# Nanobody replacements against a Sinomonas helicase-associated domain protein

The target was a helicase-associated domain-containing protein from Sinomonas, possibly just one domain of it.

Target sequence: MDEVMRQRMAREITGLPEPKQPEDQFARILHALADFHERHDRVPEWNAEEASESWLGAWLEAQRAAERSGTLPESRSRMIEEILGAHWA

Starting nanobody (VHH) sequence: EVQLVESGGGLVQPGGSLRLSCAASGFTSGPDALAWFRQAPGKEREFVAESLQGEESYYGASVVGRFTMSRDDSKNTVYLQMNSLRAEDTAVYYCAAIRFDDGGHFEAYWGQGTLVTVSS

The site was mostly helical, covering parts of the target's Pro22–Ala32 and Ala51–Ala65 stretches, Arg76, and the Trp46–Glu50 loop. The starting nanobody met it with all three CDRs and several framework residues. Residues are numbered sequentially along each chain, without an antibody numbering scheme.

Every structure and every verdict on binding came from computer prediction, not from measurement. Each variant was built on, and compared with, the baseline, meaning the best design up to that point.

## The CDR contacts with the helices

The first variant had lysine in place of Glu50, threonine in place of Gly103 and arginine in place of Phe106. Glu50 had rested on target Trp59 and Phe106 on target Ala32, Ser52 and Leu56, while Gly103 had no lasting contact. The variant ranked lower and was dropped. It could not be placed reliably on the target. Burying a charge in the largely nonpolar patch under Phe106 was one plausible cost.

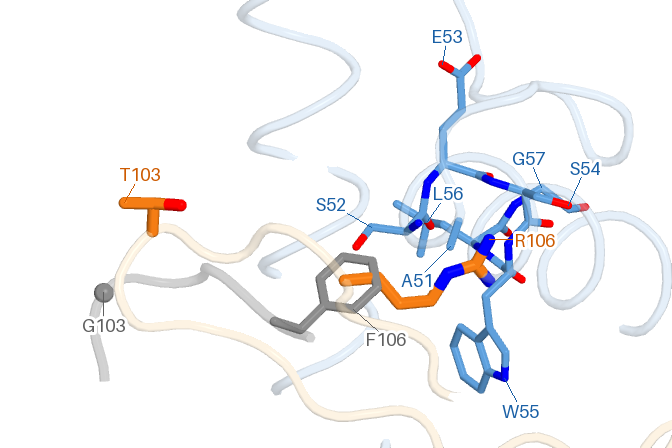
Arginine in place of Phe106 and threonine in place of Gly103, overlaid on the earlier pose near target Ser52, Trp55 and Leu56, with old side chains gray, new ones orange and target residues blue. Each close-up shows one of several predicted models, with close polar atoms joined by dashes; the text follows the consensus of the predictions, so the two can differ.

Next came isoleucine in place of Gly103 and glutamine in place of Gly104, of which only Gly104 had grazed the target, at Ala32. The pair was predicted to be neutral and was not kept. Ile103 just reached target His31 and Gln104 held no contact, suggesting that the added bulk lay mostly outside the interface.

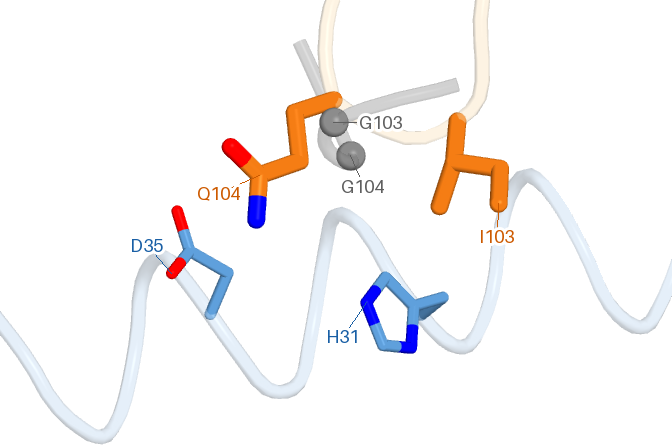
Isoleucine in place of Gly103 and glutamine in place of Gly104, near target His31 and Asp35.

In CDR2, leucine was put in place of Gln53, which had brushed target Gln25, and tryptophan in place of Glu55, which had formed a salt bridge with target Arg76. Predicted affinity held steady, so the baseline stayed. Trp55 of the binder lay against target Pro22, Leu53 skimmed target Lys20 and Gln25, and framework Arg45 left target Trp46. The new ring contact may have offset the lost charge pair.

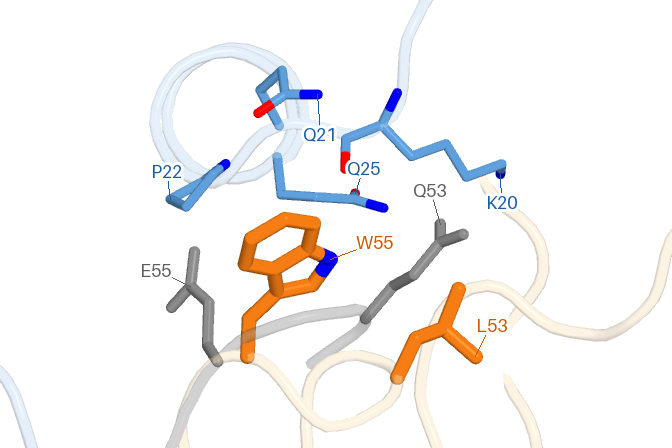
Tryptophan in place of Glu55 and leucine in place of Gln53, near target Lys20, Pro22 and Gln25, with the old binder overlaid on the new pose.

Another variant combined tyrosine in place of Ala33, which had packed against target Trp55, with arginine in place of Glu55, the partner of target Arg76. It ranked about level and was set aside. Its position on the target was uncertain, so no contacts could explain why more bulk and a reversed charge made so little difference.

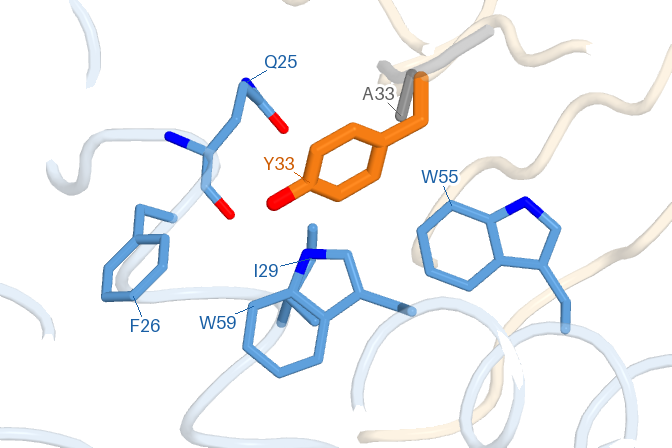
Tyrosine in place of Ala33, overlaid on the earlier pose near target Ile29, Trp55 and Trp59.

Aspartate in place of Glu50, valine in place of Leu52 and methionine in place of Phe100 were tried together. The old residues had packed on target Trp59, Ile29, and Arg28 plus Ile29, respectively. The set was expected neither to help nor to hurt, and was not adopted. Asp50 lost contact, and Val52 only grazed target Gln25, Ile29 and Trp59. Met100 kept both partners and added a backbone hydrogen bond to target Arg28, while framework Phe47 gained target Ala58. Small gains and losses may have cancelled.

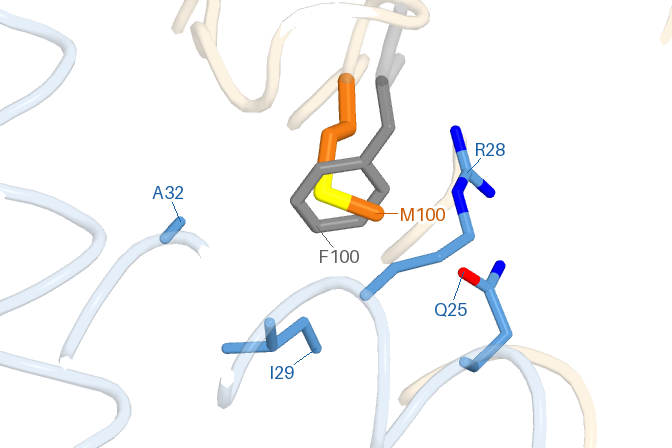
Methionine in place of Phe100, near target Arg28 and Ile29.

A double variant had leucine in place of both Phe100, which covered target Arg28 and Ile29, and Phe106, which covered target Ala32, Ser52 and Leu56. Predicted affinity was essentially unchanged, and the phenylalanines stayed. Both leucines kept those contacts, and Leu100 made a backbone hydrogen bond to target Arg28. These spots apparently accepted hydrophobic bulk without an aromatic ring.

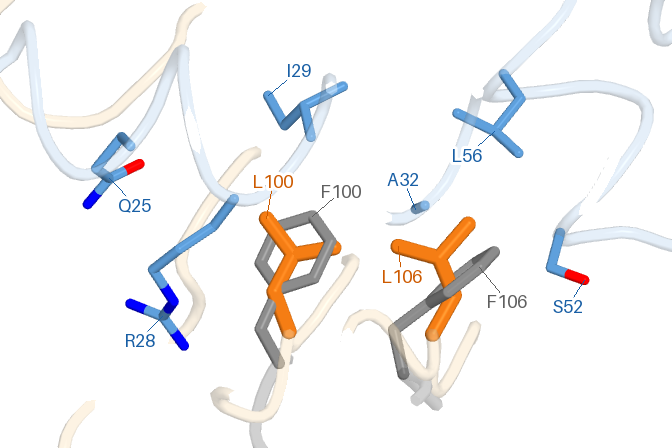
Leucine in place of Phe100 and Phe106, near target Arg28, Ile29, Ala32 and Leu56, with the old binder overlaid on the new pose.

## The base of CDR3

Glycine in place of Ala108 removed a methyl group that had sat against target Ala51 and Ser52. This replacement was predicted to be beneficial and became the baseline. Gly108 touched those residues only lightly, but framework Phe37 gained target Trp46 and Ser54, and framework Phe47 also reached Trp46 as Arg45 lost its packing there. Removing the methyl probably let the framework settle more snugly against the target.

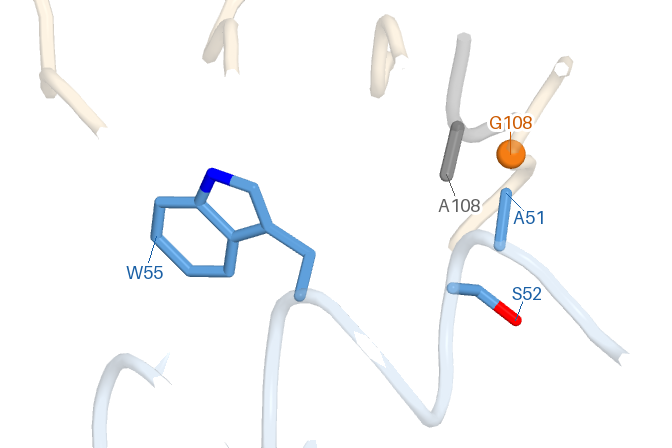
Glycine in place of Ala108, near target Ala51, Ser52 and Trp55.

## CDR1, CDR2 and the rim

Aspartate was put in place of both Leu34 and Glu50. Leu34 had made a backbone hydrogen bond to target Trp55, and Glu50 had packed on target Trp55, Ala58 and Trp59 and hydrogen-bonded to the backbone of Trp59. The variant ranked much the same and was not retained. Both aspartates merely brushed target Trp55, and the contacts did not explain why these losses were tolerated.

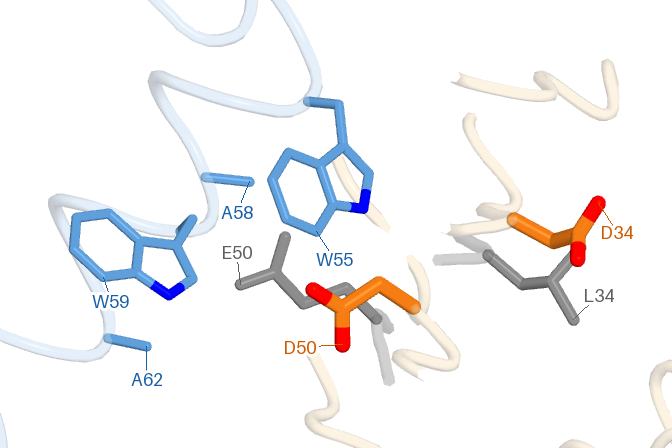
Aspartate in place of Glu50 and Leu34, near target Trp55, Ala58 and Trp59.

Phenylalanine in place of Ser29 enlarged a CDR1 residue that had grazed target Lys20. It was predicted to be neutral, so serine remained. The ring found no steady partner and probably lay too far out to matter.

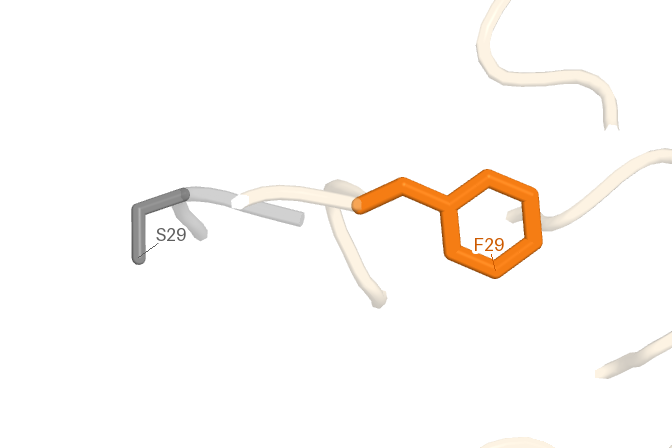
Phenylalanine in place of Ser29, with the old binder overlaid on the new pose and no target residue near enough to draw.

Glutamate in place of Gln53 added a charge where the glutamine had packed against target Lys20. Predicted affinity neither rose nor fell, and the baseline stood. Glu53 only skimmed target Lys20 and Gln25, while binder Glu50 gained a hydrogen bond to target Trp55. No salt bridge formed with the lysine, perhaps because water competes well for charges at an interface's edge.

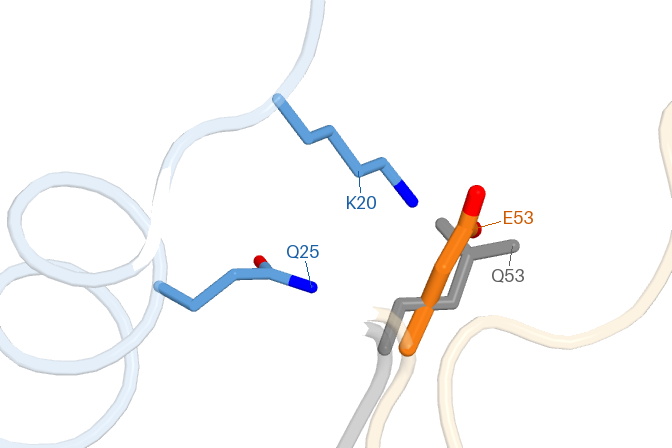
Glutamate in place of Gln53, near target Lys20 and Gln25.

## The faces around target Trp55 and Arg28

One variant carried arginine in place of Glu50, alanine in place of Ser51 and serine in place of Phe100. Glu50 had lain across target Trp55, Ala58 and Trp59, Ser51 had grazed target Trp55, and Phe100 had covered target Arg28 and Ile29. Predicted affinity fell sharply, and the variant was discarded. No dependable pose emerged. Both the charge reversal at 50 and the loss of hydrophobic bulk at 100 could have contributed.

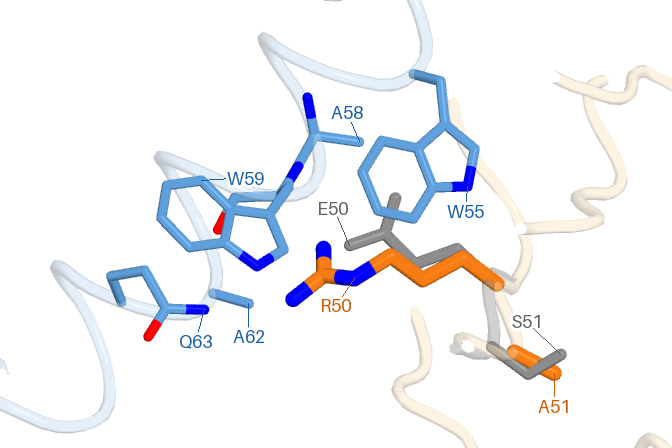
Arginine in place of Glu50 and alanine in place of Ser51, overlaid on the earlier pose near target Trp55, Ala58 and Trp59.

CDR3 then received valine in place of Ile98, leucine in place of Phe100 and tyrosine in place of Gly108. Ile98 had packed on target Ser52 and Trp55, Phe100 on target Arg28 and Ile29, and Gly108 had lightly met target Ala51 and Ser52. The combination was predicted to be strongly deleterious and was rejected. Its placement was unresolved. Since Leu100 had been tolerated earlier, crowding by Tyr108 seemed likelier, although the shorter Val98 could also have mattered.

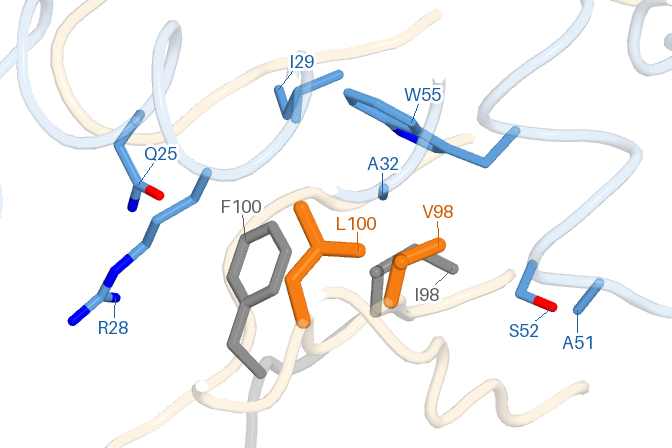
Leucine in place of Phe100 and valine in place of Ile98, overlaid on the earlier pose near target Arg28, Ile29, Ser52 and Trp55.

Isoleucine in place of Phe100, the residue over target Arg28 and Ile29, was tested alone. It ranked alongside the baseline and was not carried forward. Ile100 lost target Ile29 but packed on Arg28 and made a backbone hydrogen bond to it, again suggesting that several sizeable hydrophobic side chains would serve.

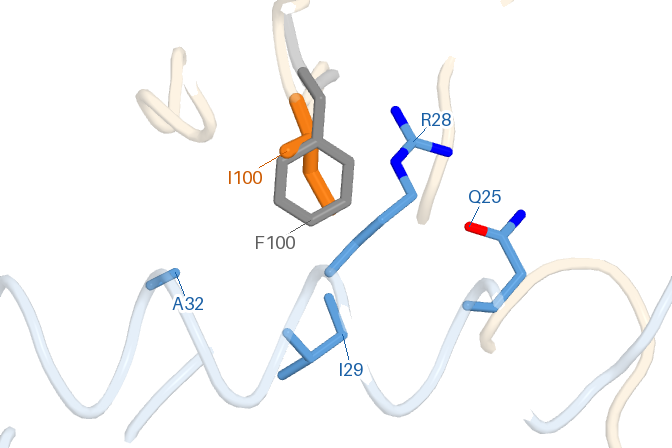
Isoleucine in place of Phe100, near target Arg28 and Ile29.

Alanine in place of Asp32 came with leucine in place of Gln53 and lysine in place of Phe106. Asp32 had formed salt bridges with target Lys20 and Arg28, Gln53 had packed on target Lys20, and Phe106 on target Ala32, Ser52, Trp55 and Leu56. This variant ranked far lower and was dropped. It gave no trustworthy pose. A positive charge at 106 was again a suspect, though its effect was not isolated.

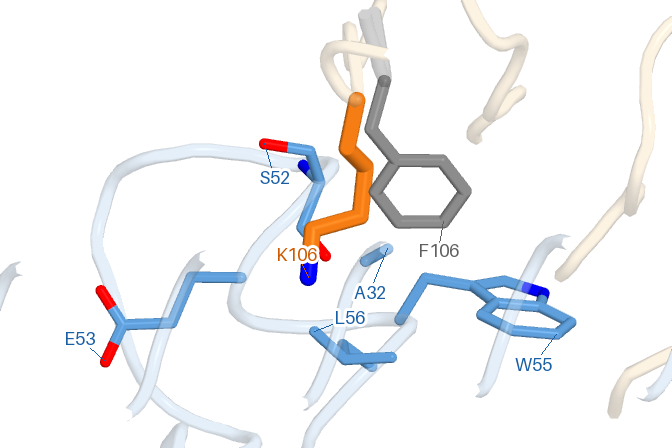
Lysine in place of Phe106, overlaid on the earlier pose near target Ala32, Ser52, Trp55 and Leu56.

Valine in place of Asp32, the partner of target Lys20 and Arg28, was paired with aspartate in place of Gly104, which had no steady contact. Predicted affinity rose, and both replacements entered the baseline. Neither new residue held a contact, so the interface offered no clear explanation. The salt bridges from Asp32 were apparently dispensable in this combination.

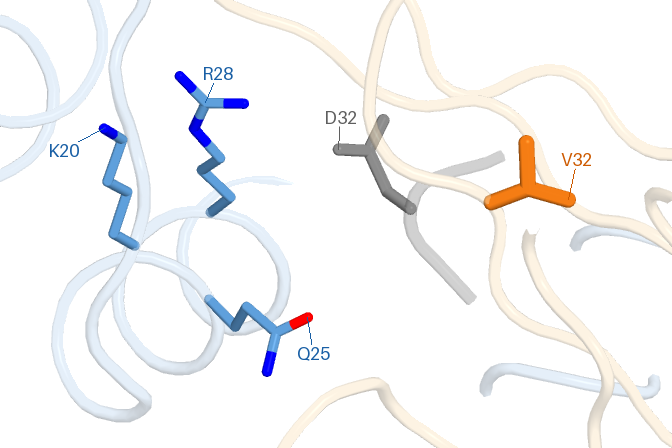
Valine in place of Asp32, near target Lys20, Gln25 and Arg28.

The following variant had valine in place of Gly54, leucine in place of Phe100 and arginine in place of Tyr109. Gly54 had grazed target Pro22, Phe100 had covered target Arg28 and Ile29, and Tyr109 had brushed target Ala51. The set was expected to hurt and was left behind. Val54 packed on target Pro22, Leu100 kept only target Arg28, and Arg109 still brushed target Ala51. Binder Phe37 lost target Trp46 and gained Ala58, binder Tyr58 left target Glu61, and the salt bridge to target Arg76 passed from binder Glu55 to Glu56. These scattered changes suggested a poorer overall fit.

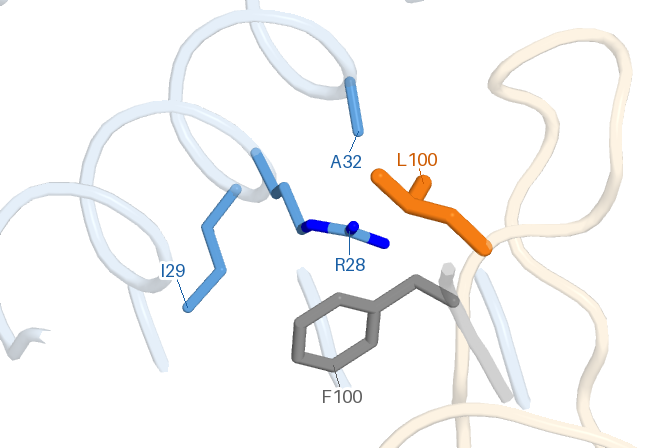
Leucine in place of Phe100, near target Arg28, Ile29 and Ala32.

Valine in place of Phe106 shortened the side chain that spanned target Ala32, Ser52, Trp55 and Leu56. Predicted affinity was lower, so phenylalanine stayed. Val106 retained only target Ser52. Valine is hydrophobic but, unlike leucine, was probably too short to reach across this patch.

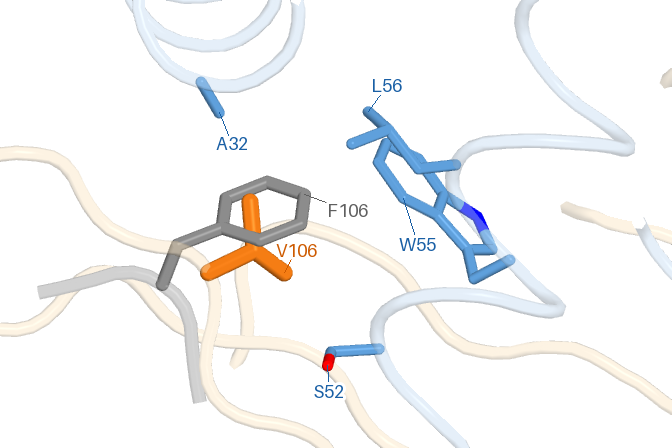
Valine in place of Phe106, near target Ala32, Ser52, Trp55 and Leu56.

Proline in place of Glu50, which lay on target Trp55, Ala58 and Trp59, was combined with phenylalanine in place of Asp102, which had no lasting contact. The pair was predicted to be deleterious and was not kept. The pose shifted: Pro50 held only target Ala58, Phe102 met target Arg28, and framework Phe37 and Phe47 gained target Ala58 and Glu61, respectively. Aspartate at 50 had lost contacts without penalty, so backbone strain from proline or a push from Phe102 seemed more likely causes.

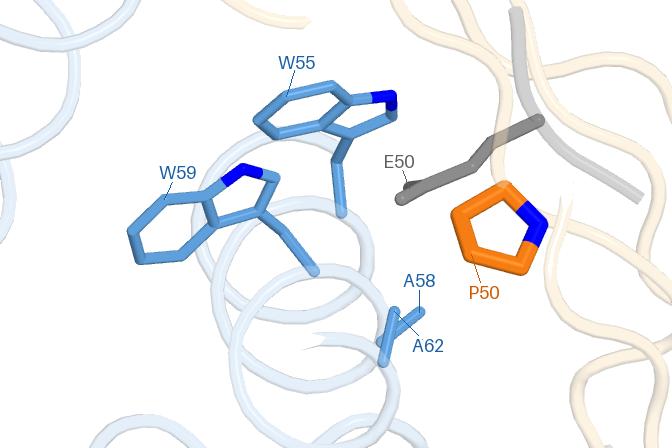
Proline in place of Glu50, near target Trp55, Ala58 and Trp59.

## CDR1 and CDR2 beside target Gln25

Proline in place of Gly30, glycine in place of Ala33 and isoleucine in place of Gln53 were introduced together. Gly30 had no steady contact, Ala33 had packed on target Trp55, and Gln53 had made a backbone hydrogen bond to target Gln25. Predicted affinity rose substantially, making this the baseline. Pro30 stayed clear of the target, Gly33 only grazed target Trp55, and Ile53 packed on target Gln25. Binder Asp104 gained a salt bridge with target Arg28, while binder Glu50 and Phe106 lost target Trp55 and Ile98 lost target Ser52. Proline may have stiffened CDR1 while glycine made room, but no single replacement could be credited.

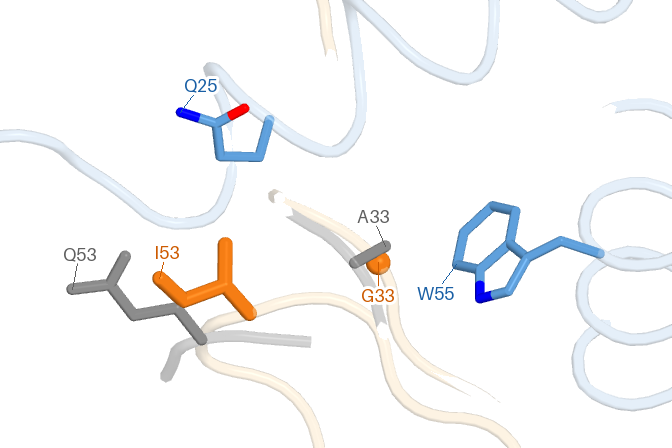
Isoleucine in place of Gln53 and glycine in place of Ala33, near target Gln25 and Trp55.

## The interface as a whole

That last variant was the best overall, ranking far higher than the start with a confidently predicted interface. It carried Pro30, Val32, Gly33, Ile53, Asp104 and Gly108.

Final sequence: EVQLVESGGGLVQPGGSLRLSCAASGFTSPPVGLAWFRQAPGKEREFVAESLIGEESYYGASVVGRFTMSRDDSKNTVYLQMNSLRAEDTAVYYCAAIRFDDGDHFEGYWGQGTLVTVSS

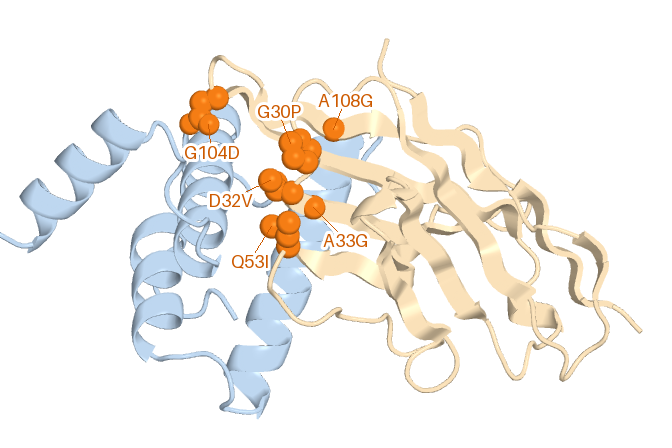
The whole final complex, with the target pale blue, the binder pale orange and side chains that differ from the start as orange spheres.

The predictions favored a hydrophobic core in CDR3. Binder position 106 needed enough reach to cover target Ala32, Ser52 and Leu56, which phenylalanine or leucine supplied. Position 100, over target Arg28 and Ile29, accepted phenylalanine, methionine, leucine or isoleucine, and Ile98 lay on target Trp55. Glycine was favored at 108, where it accompanied packing of framework Phe37 and Phe47 on target Trp46. Framework Glu44, Arg45 and Trp110 added hydrogen bonds to the target's loop.

Around target Gln25, the best design presented nonpolar Val32, Leu52 and Ile53, together with Pro30 and Gly33 in CDR1. Binder Tyr58 covered target Glu61, Ala62 and Ala65, and position 50, beside target Trp59, tolerated either acidic residue. Asp104 and Glu55 paired with target Arg28 and Arg76, although the Glu55 bridge appeared replaceable.

The predictions argued most directly against a short side chain such as valine at 106. On the weaker evidence of combined replacements, they also disfavored positive charge at 50 or 106, proline at 50, serine at 100 and a bulky ring at 108.